The starting design was a 123-residue nanobody set against a mostly helical patch of a putative anti-sigma factor antagonist from unclassified bacteria.

Target sequence: MELMIERDGARVNIKPEEEIHFDNYKEVEAAIVKEIEAGATEVSLDLSNVTTLYSMTLGMFNKIAAAISEKGGRFVLTNINSDIRKVMKATRLDKIITVR

Starting nanobody: QVQLVESGGGLVQAGGSLRLSCTASGRTFSTYIMAWFRQAPGKERDRVSAIHLILGETWYHDSVKGRFTISRDNAKNTVYLQMNSLKPEDTAVYYCAAGTPYDIYDDENYDYWGQGTQVTVSS

Here is the predicted structure of the unmutated complex.
């Protein structure tokens, strides 16, 4: 999977170039965890190429939010579609993840 | 607390069908996955099928794929297990379970369990 990564100090923006699903979500997770371990205090995941979330993606989001929150940072989702926004609200993940 | 009540079990001939129902009541707003487990005498309890209540995503054990279908009616807080082409090997107590994991492939952390309903498949 191709990921665009842009770093500005302790802020990192990561953009998957394709849909996130069961055979590639671990690459996205590993990239985000690597940035958190390197000291990122804000990680933004740009979902402009993502139309659907799967349950493993929600599990990934919850783990990332917990990990970065332990370090006083925040996990941000950007460019989400209306269906994803509804899922984030229904699962209450919007309470622990910033949605822009 | 979440209370789970199963129904629909019984005796059926091999090749027949049964539909199990599980209705959830209580504080269900933090329960995202419901599943069916089964336990035959002398065997461990195994997960048969699961459904994500928000996404509608489903999971099936290989032994039941193509024969069993899980579905939901969120308005009634109910999940169903349609069991077709039943075999004597499907004989078990079937349990409804509910939990908080976001990932449907996570088979741990089911916090709420029904009392079970007997399914018996005769040859």
């Amino acid at each position: 999977m191709e990921l665009m990564i842009e770093r500005d100090g302790a802020r990192v923006n990561i953009k998957p170039e394709e849909e996130i699903h069961f055979d590639n979500y671990k690459e996205v997770e590993a990239a985000i965890v690597k940035e958190i371990e390197a000291g990122a205090t804000e990680v933004s995941l740009d979902l402009s190429n993502v139309t659907t979330l799967y349950s493993m993606t929600l599990g990934m989001f919850n783990k990332i939010a917990a990990a970065i929150s332990e370090k006083g940072g925040r996990f941000v989702l950007t460019n989400i579609n209306s269906d994803i926004r509804k899922v984030m609200k229904a699962t209450r993940l919007d309470k622990i993840i910033t949605v822009r | 607390q979440v209370q789970l009540v199963e129904s629909g079990g019984g005796l059926v001939q091999a090749g027949g069908s049964l539909r199990l129902s599980c209705t959830a009541s209580g504080r269900t707003f933090s329960t995202y996955i419901m599943a069916w487990f089964r336990q035959a005498p002398g065997k461990e309890r195994d997960r048969v099928s699961a459904i994500h209540l928000i996404l509608g995503e489903t999971w099936y054990h290989d032994s039941v794929k193509g024969r069993f279908t899980i579905s939901r009616d969120n308005a009634k807080n109910t999940v169903y297990l349609q069991m077709n082409s039943l075999k004597p090997e499907d004989t078990a107590v079937y349990y409804c379970a509910a939990g908080t994991p976001y990932d449907i492939y996570d088979d741990e952390n089911y916090d709420y369990w029904g009392q079970g309903t007997q399914v018996t498949v005769s040859s």

All structures and binding changes described here are computational predictions, not experimental observations. Numbering is sequential along each chain rather than by an antibody scheme, and residues belong to the binder unless labelled as the target's.

In CDR1, F29 lay against target R92, and Y32 hydrogen-bonded to the backbone of target T91. In CDR2, I54 touched target A90 and T91, L55 nestled among target Y54, S55, L58 and V87, and E57 hydrogen-bonded to target S55. In CDR3, Y102 covered target L58, N62, T91 and L93, while D103 and Y105 met target M56 and I104 met target S55. Each mutant was compared with the template, the best design up to that point.

Binding was evaluated for T31->V/Y32->F, which was predicted neither to help nor to hurt. Position 31 made no lasting contact as either residue. F32 still rested on target T91 but lacked the hydrogen bond, suggesting that the tyrosine hydroxyl contributed little. The starting design remained the template.

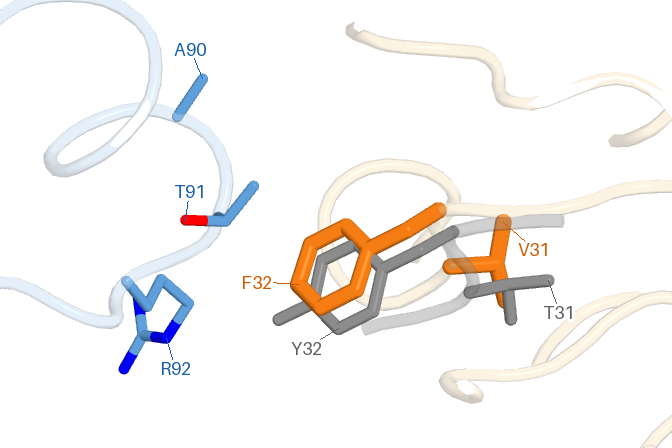
Y32->F and T31->V are shown with target A90, T91 and R92, with old side chains gray, new ones orange and target residues blue. Dashes in these pictures mark polar contacts in a single prediction; a bond that most other predictions lack is treated as absent in the text.

Y32->F/I54->V/P101->G left the binder with a tighter predicted hold. F32 again lost its hydrogen bond, and position 101 had no steady contact before or after. V54, although smaller than isoleucine, kept target A90 and T91 and added target V87. A closer hydrophobic fit or a more flexible CDR3 could explain the gain, but neither was tested separately. This mutant became the template.

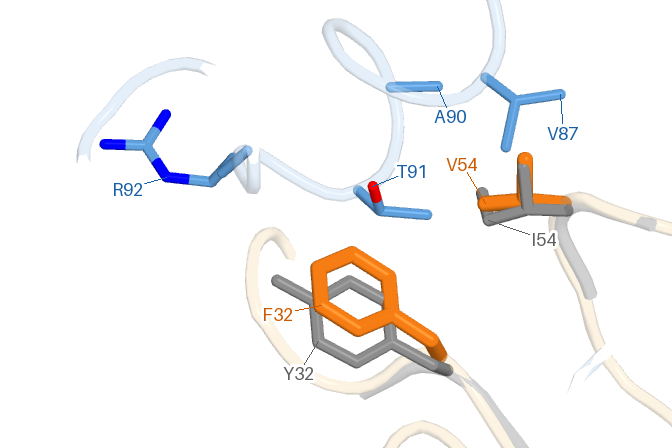
I54->V and Y32->F appear with target V87, A90, T91 and R92.

In the F32->L/D103->V mutant, modelled binding was far weaker than in the template. F32 had rested on target T91, and D103 on target S55 and M56. With an aromatic ring and a carboxylate both replaced by aliphatic groups, the binder could not be placed reliably, and the mutant was dropped.

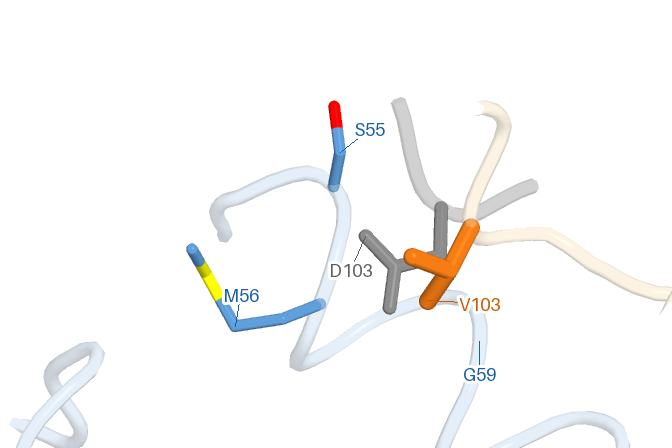
D103->V is shown with target S55, M56 and G59.

The E57->R/D103->S mutant was expected to bind far less tightly than the template, and no dependable complex emerged. E57 had hydrogen-bonded to both the backbone and side chain of target S55. Arginine, a donor, probably could not replace that acceptor, although shortening D103 beside target S55 and M56 may also have mattered.

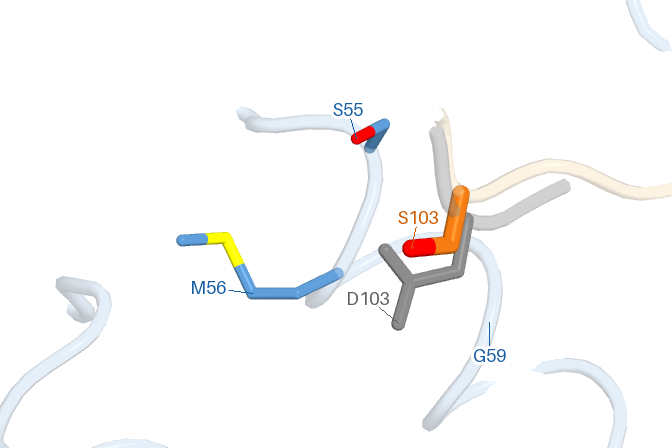
D103->S is overlaid on the template pose near target S55, M56 and G59.

For L55->R/I104->N, the prediction was strongly unfavorable, with no clear binding geometry. Arginine brought a charge to where leucine had met the nonpolar target L58 and V87, plausibly a costly place to shed water. I104, which had touched target S55 and bonded to it through the backbone, turned polar at the same time.

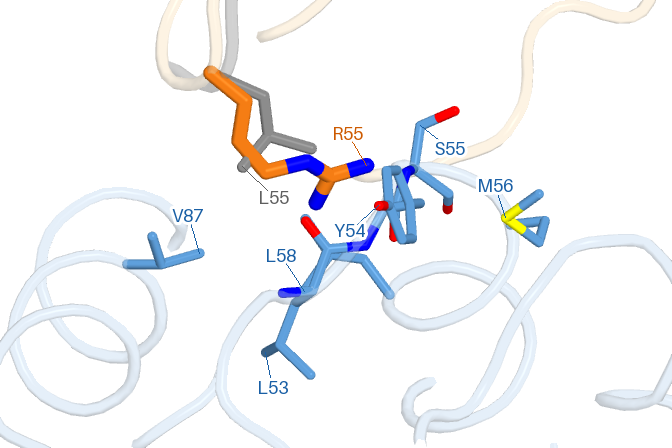
L55->R is overlaid on the template pose near target Y54, S55, L58 and V87.

Binding was evaluated for F29->S/D103->N, which was predicted to help. S29 only grazed target R92, where phenylalanine had packed, and N103 kept the aspartate's contacts with target S55 and M56 without its charge. Y102 also lost its packing against target T91. These contacts did not explain the improvement, but both substitutions entered the template.

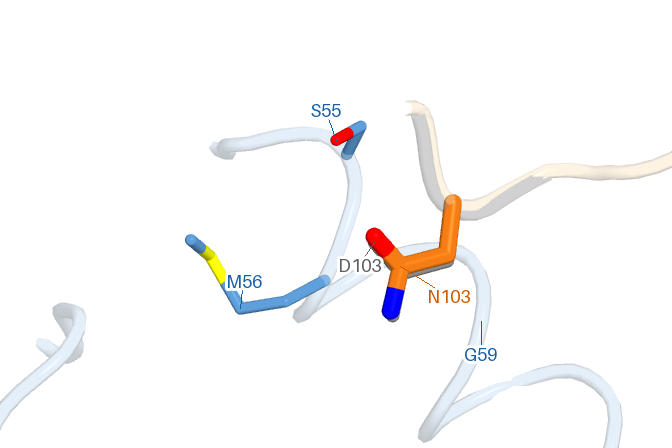
D103->N appears with target S55, M56 and G59.

S30->Y/E57->F left the binder with far weaker predicted binding and an uncertain placement. S30 had only brushed target R92, whereas E57 had made two hydrogen bonds to target S55. A phenyl ring cannot make those bonds, a likely cost, though the added bulk at position 30 could have contributed.

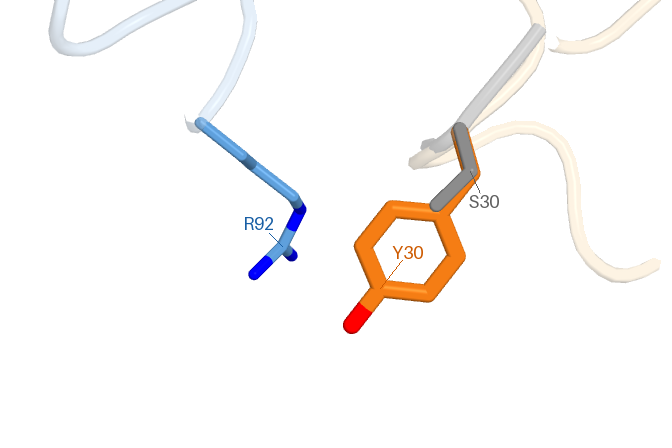
S30->Y is overlaid on the template pose near target R92.

In the F32->Y/N103->D mutant, computed binding was about as strong as in the template, which was retained. Y32 regained its bond to the backbone of target T91, and D103 kept target S55 and M56. Elsewhere, S29 hydrogen-bonded to target R92 and Y102 again touched target T91. The extra contacts brought no net advantage, perhaps because hydrogen bonds at an interface often just replace bonds to water.

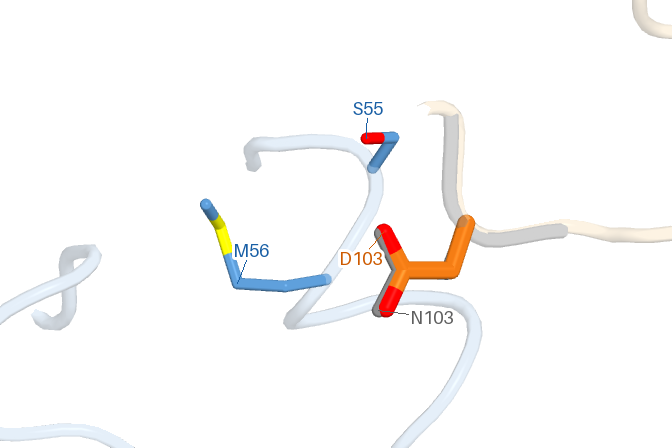
N103->D is shown with target S55 and M56.

The L55->R/Y105->F mutant was expected to bind far less tightly than the template and had no trustworthy pose. Y105, which had leaned on target M56, lost only its hydroxyl. Arginine again replaced the leucine facing target L58 and V87, strengthening the suspicion that this hydrophobic spot tolerated charge poorly.

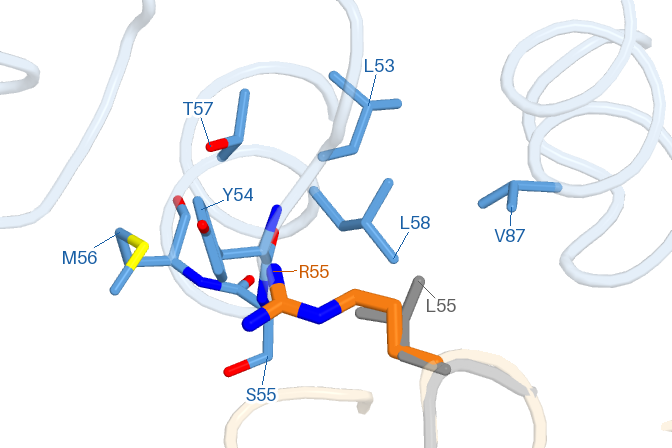
L55->R is superimposed on the template pose beside target Y54, S55, L58 and V87.

For Y102->K/I104->G, the computed effect was highly unfavorable, and the binder's position was unresolved. Y102 had spread across target L58, N62 and L93, a surface that a slender, charged lysine would probably cover poorly. Glycine also removed the side chain resting on target S55 and may have loosened CDR3.

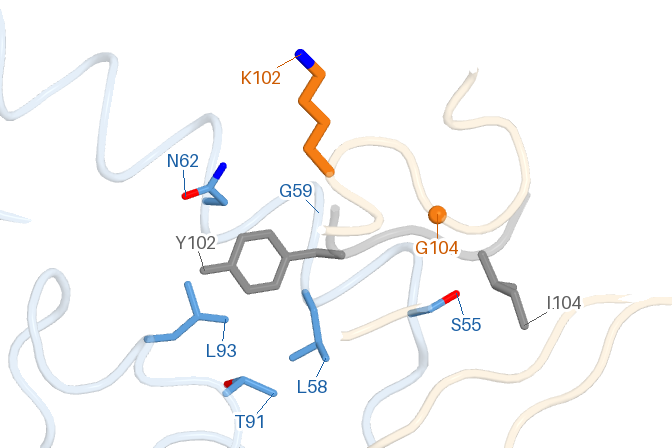
Y102->K and I104->G are overlaid on the template pose near target S55, L58, N62 and L93.

Binding was evaluated for L55->I/Y102->G, which was predicted to hurt it greatly. I55 kept the leucine's partners, but G102 merely skimmed target S55, M56, L58 and G59, abandoning target N62 and L93. H52 now pressed against target L58, while V54 lost target V87. The contacts suggested a cost from the missing ring, although isoleucine's different branching could not be excluded. The template stood.

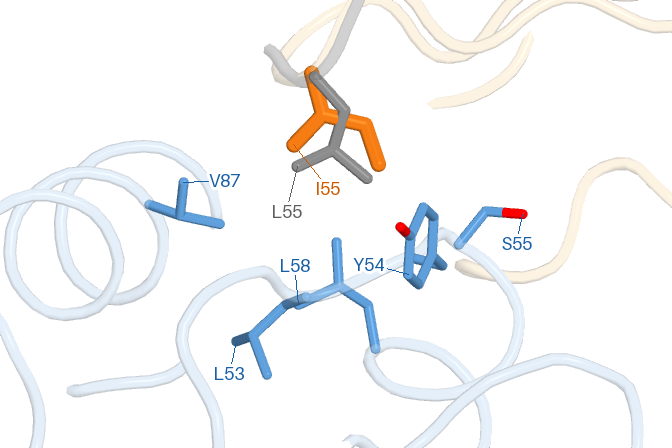
L55->I appears with target L53, Y54, S55, L58 and V87.

T31->V/H52->N left the binder gripping the target more tightly in the prediction. Position 31 still had no steady partner. H52 had lightly touched target S55, L58 and T91, whereas the smaller N52 hydrogen-bonded to target S55. Y102 gained a bond from its own backbone to that serine, packed against target T91 and bonded to the threonine's backbone. In exchange, L55 lost contact with target S55, and I104 lost its backbone bond to it. The compact amide may have let the loops settle differently, though it was not tested alone. Both substitutions joined the template.

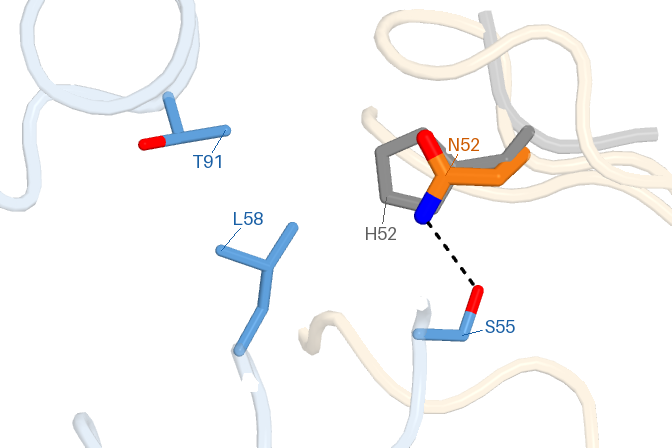
H52->N is shown with target S55, L58 and T91.

In the V54->S/Y102->I mutant, predicted binding was far weaker than in the new template, with no credible arrangement of the complex. Serine put a polar group where valine had met target V87, A90 and T91. Isoleucine lacked both the ring and hydroxyl with which Y102 had engaged target T91 and its neighbours, so either change could have been costly.

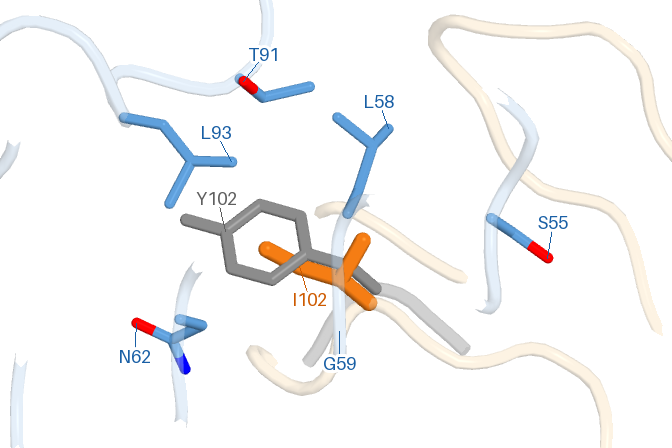
Y102->I appears with target L58, N62, T91 and L93.

The Y102->R/N103->A mutant was expected to bind much less tightly than the template and could not be positioned with confidence. Arginine is long and ends in a flat group, but its charge probably suited target L58 and L93 less well than tyrosine's ring. Alanine also removed the amide beside target S55 and M56.

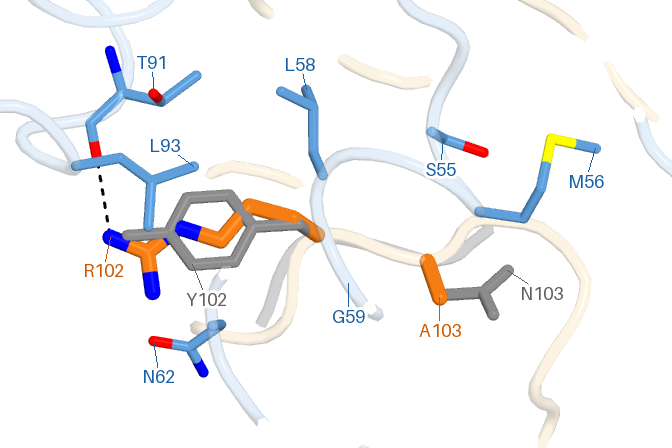
Y102->R and N103->A are shown with target S55, M56, L58, N62, T91 and L93.

For L55->P/Y105->D, the modelled result was sharply unfavorable, leaving the pose in doubt. L55 had been lying against target L53, Y54, L58 and V87, and proline would shorten its reach and constrain the CDR2 backbone. Aspartate meanwhile put a small, charged group in place of the ring beside target S55 and M56.

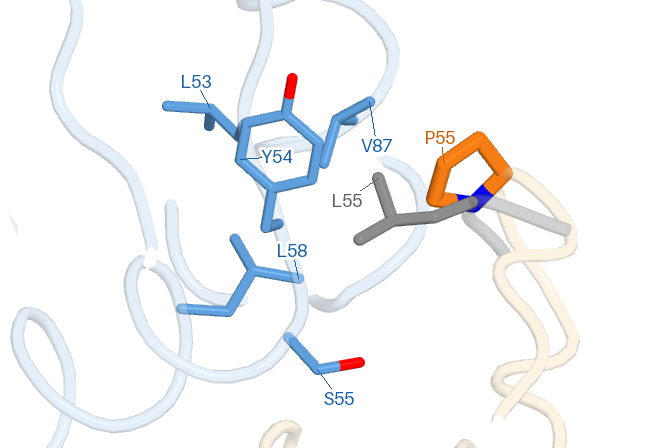
L55->P is overlaid on the template pose near target L53, Y54, L58 and V87.

Binding was evaluated for L55->P/N103->R, which was predicted to harm it severely. No reliable complex was found. Proline may again have disrupted the leucine's hydrophobic contacts, while the long arginine may have crowded target S55 and M56, where asparagine had fitted.

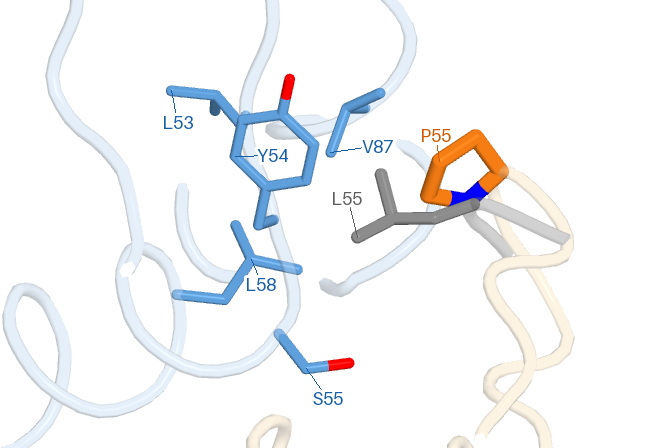
L55->P is superimposed on the template pose beside target L53, Y54, S55, L58 and V87.

V54->W/N103->Y left the binder with much lower predicted affinity and no well-defined placement. Both substitutions put large rings where compact residues had sat, V54 against target V87, A90 and T91, and N103 against target S55 and M56. Steric crowding was a plausible cause.

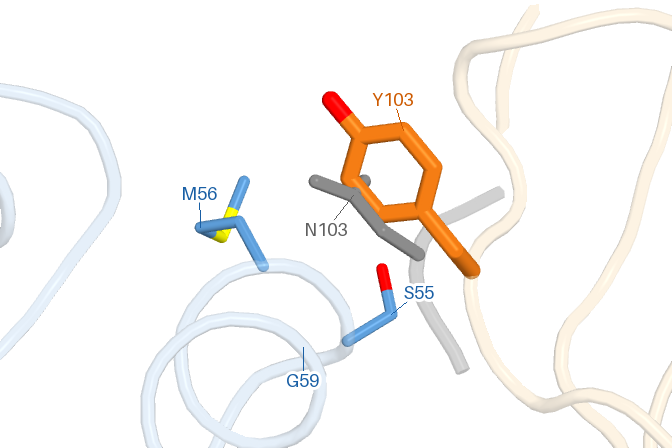
N103->Y appears with target S55, M56 and G59.

In the N52->E/L55->P/E57->L mutant, computed binding was far weaker than in the template, and the geometry was uncertain. N52 and E57 had both hydrogen-bonded to target S55; one became longer and charged, the other nonpolar. With L55 also replaced, CDR2 probably lost polar and hydrophobic complementarity together.

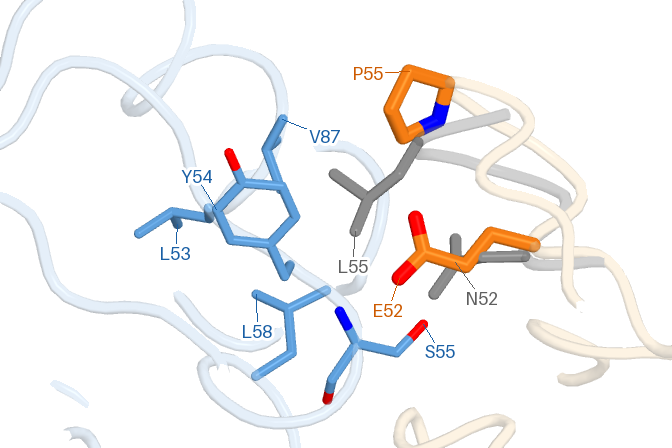
L55->P and N52->E are overlaid on the template pose near target Y54, S55, L58 and V87.

The L55->Q/N103->T mutant was expected to bind far less tightly than the template and gave no convincing pose. Glutamine is close to leucine in size, so its polarity may have been the difficulty near target L58 and V87. The branched threonine might also have fitted poorly against target S55 and M56.

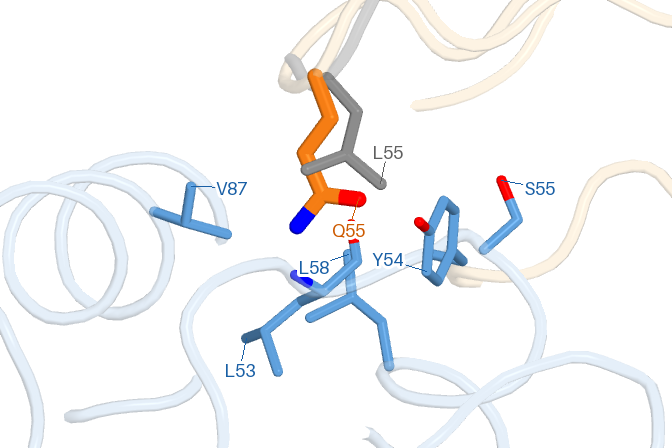
L55->Q is overlaid on the template pose near target L53, Y54, L58 and V87.

The best design overall carried F29->S/T31->V/Y32->F/H52->N/I54->V/P101->G/D103->N. It was predicted to bind far better than the starting nanobody, through a confidently modelled interface.

Final sequence: QVQLVESGGGLVQAGGSLRLSCTASGRTSSVFIMAWFRQAPGKERDRVSAINLVLGETWYHDSVKGRFTISRDNAKNTVYLQMNSLKPEDTAVYYCAAGTGYNIYDDENYDYWGQGTQVTVSS

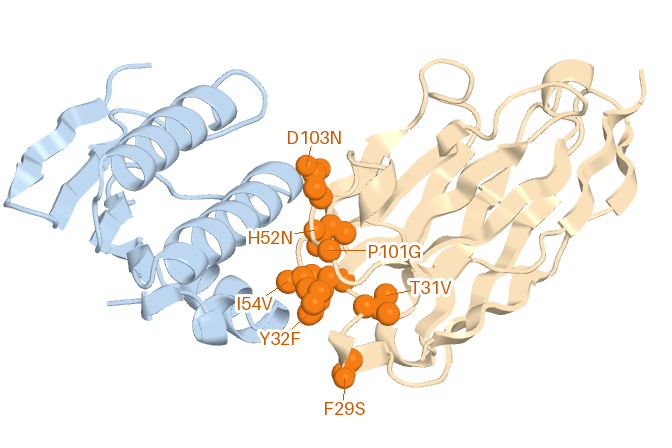
The whole final complex is shown with the target pale blue, the binder pale orange and side chains that differ from the start as orange spheres.

Because substitutions always came in groups, the preferences of single positions remained inferences. The predictions favored covering the target's hydrophobic patch of L58, V87, A90 and L93 with a compact valine at binder position 54, leucine at 55 and tyrosine at 102, which could also bond to the backbone of target T91. Around target S55 they favored hydrogen-bonding partners: asparagine at 52, glutamate at 57 and the CDR3 backbone. At the edges, the better designs had phenylalanine or tyrosine at 32 against target T91, and asparagine or aspartate at 103, together with I104 and Y105, along target S55 and M56. The predictions disfavored mutants that put charge, polarity or proline at 55, put serine or a bulky ring at 54, removed the carboxylate at 57 or the ring at 102, or departed from the shape shared by asparagine and aspartate at 103.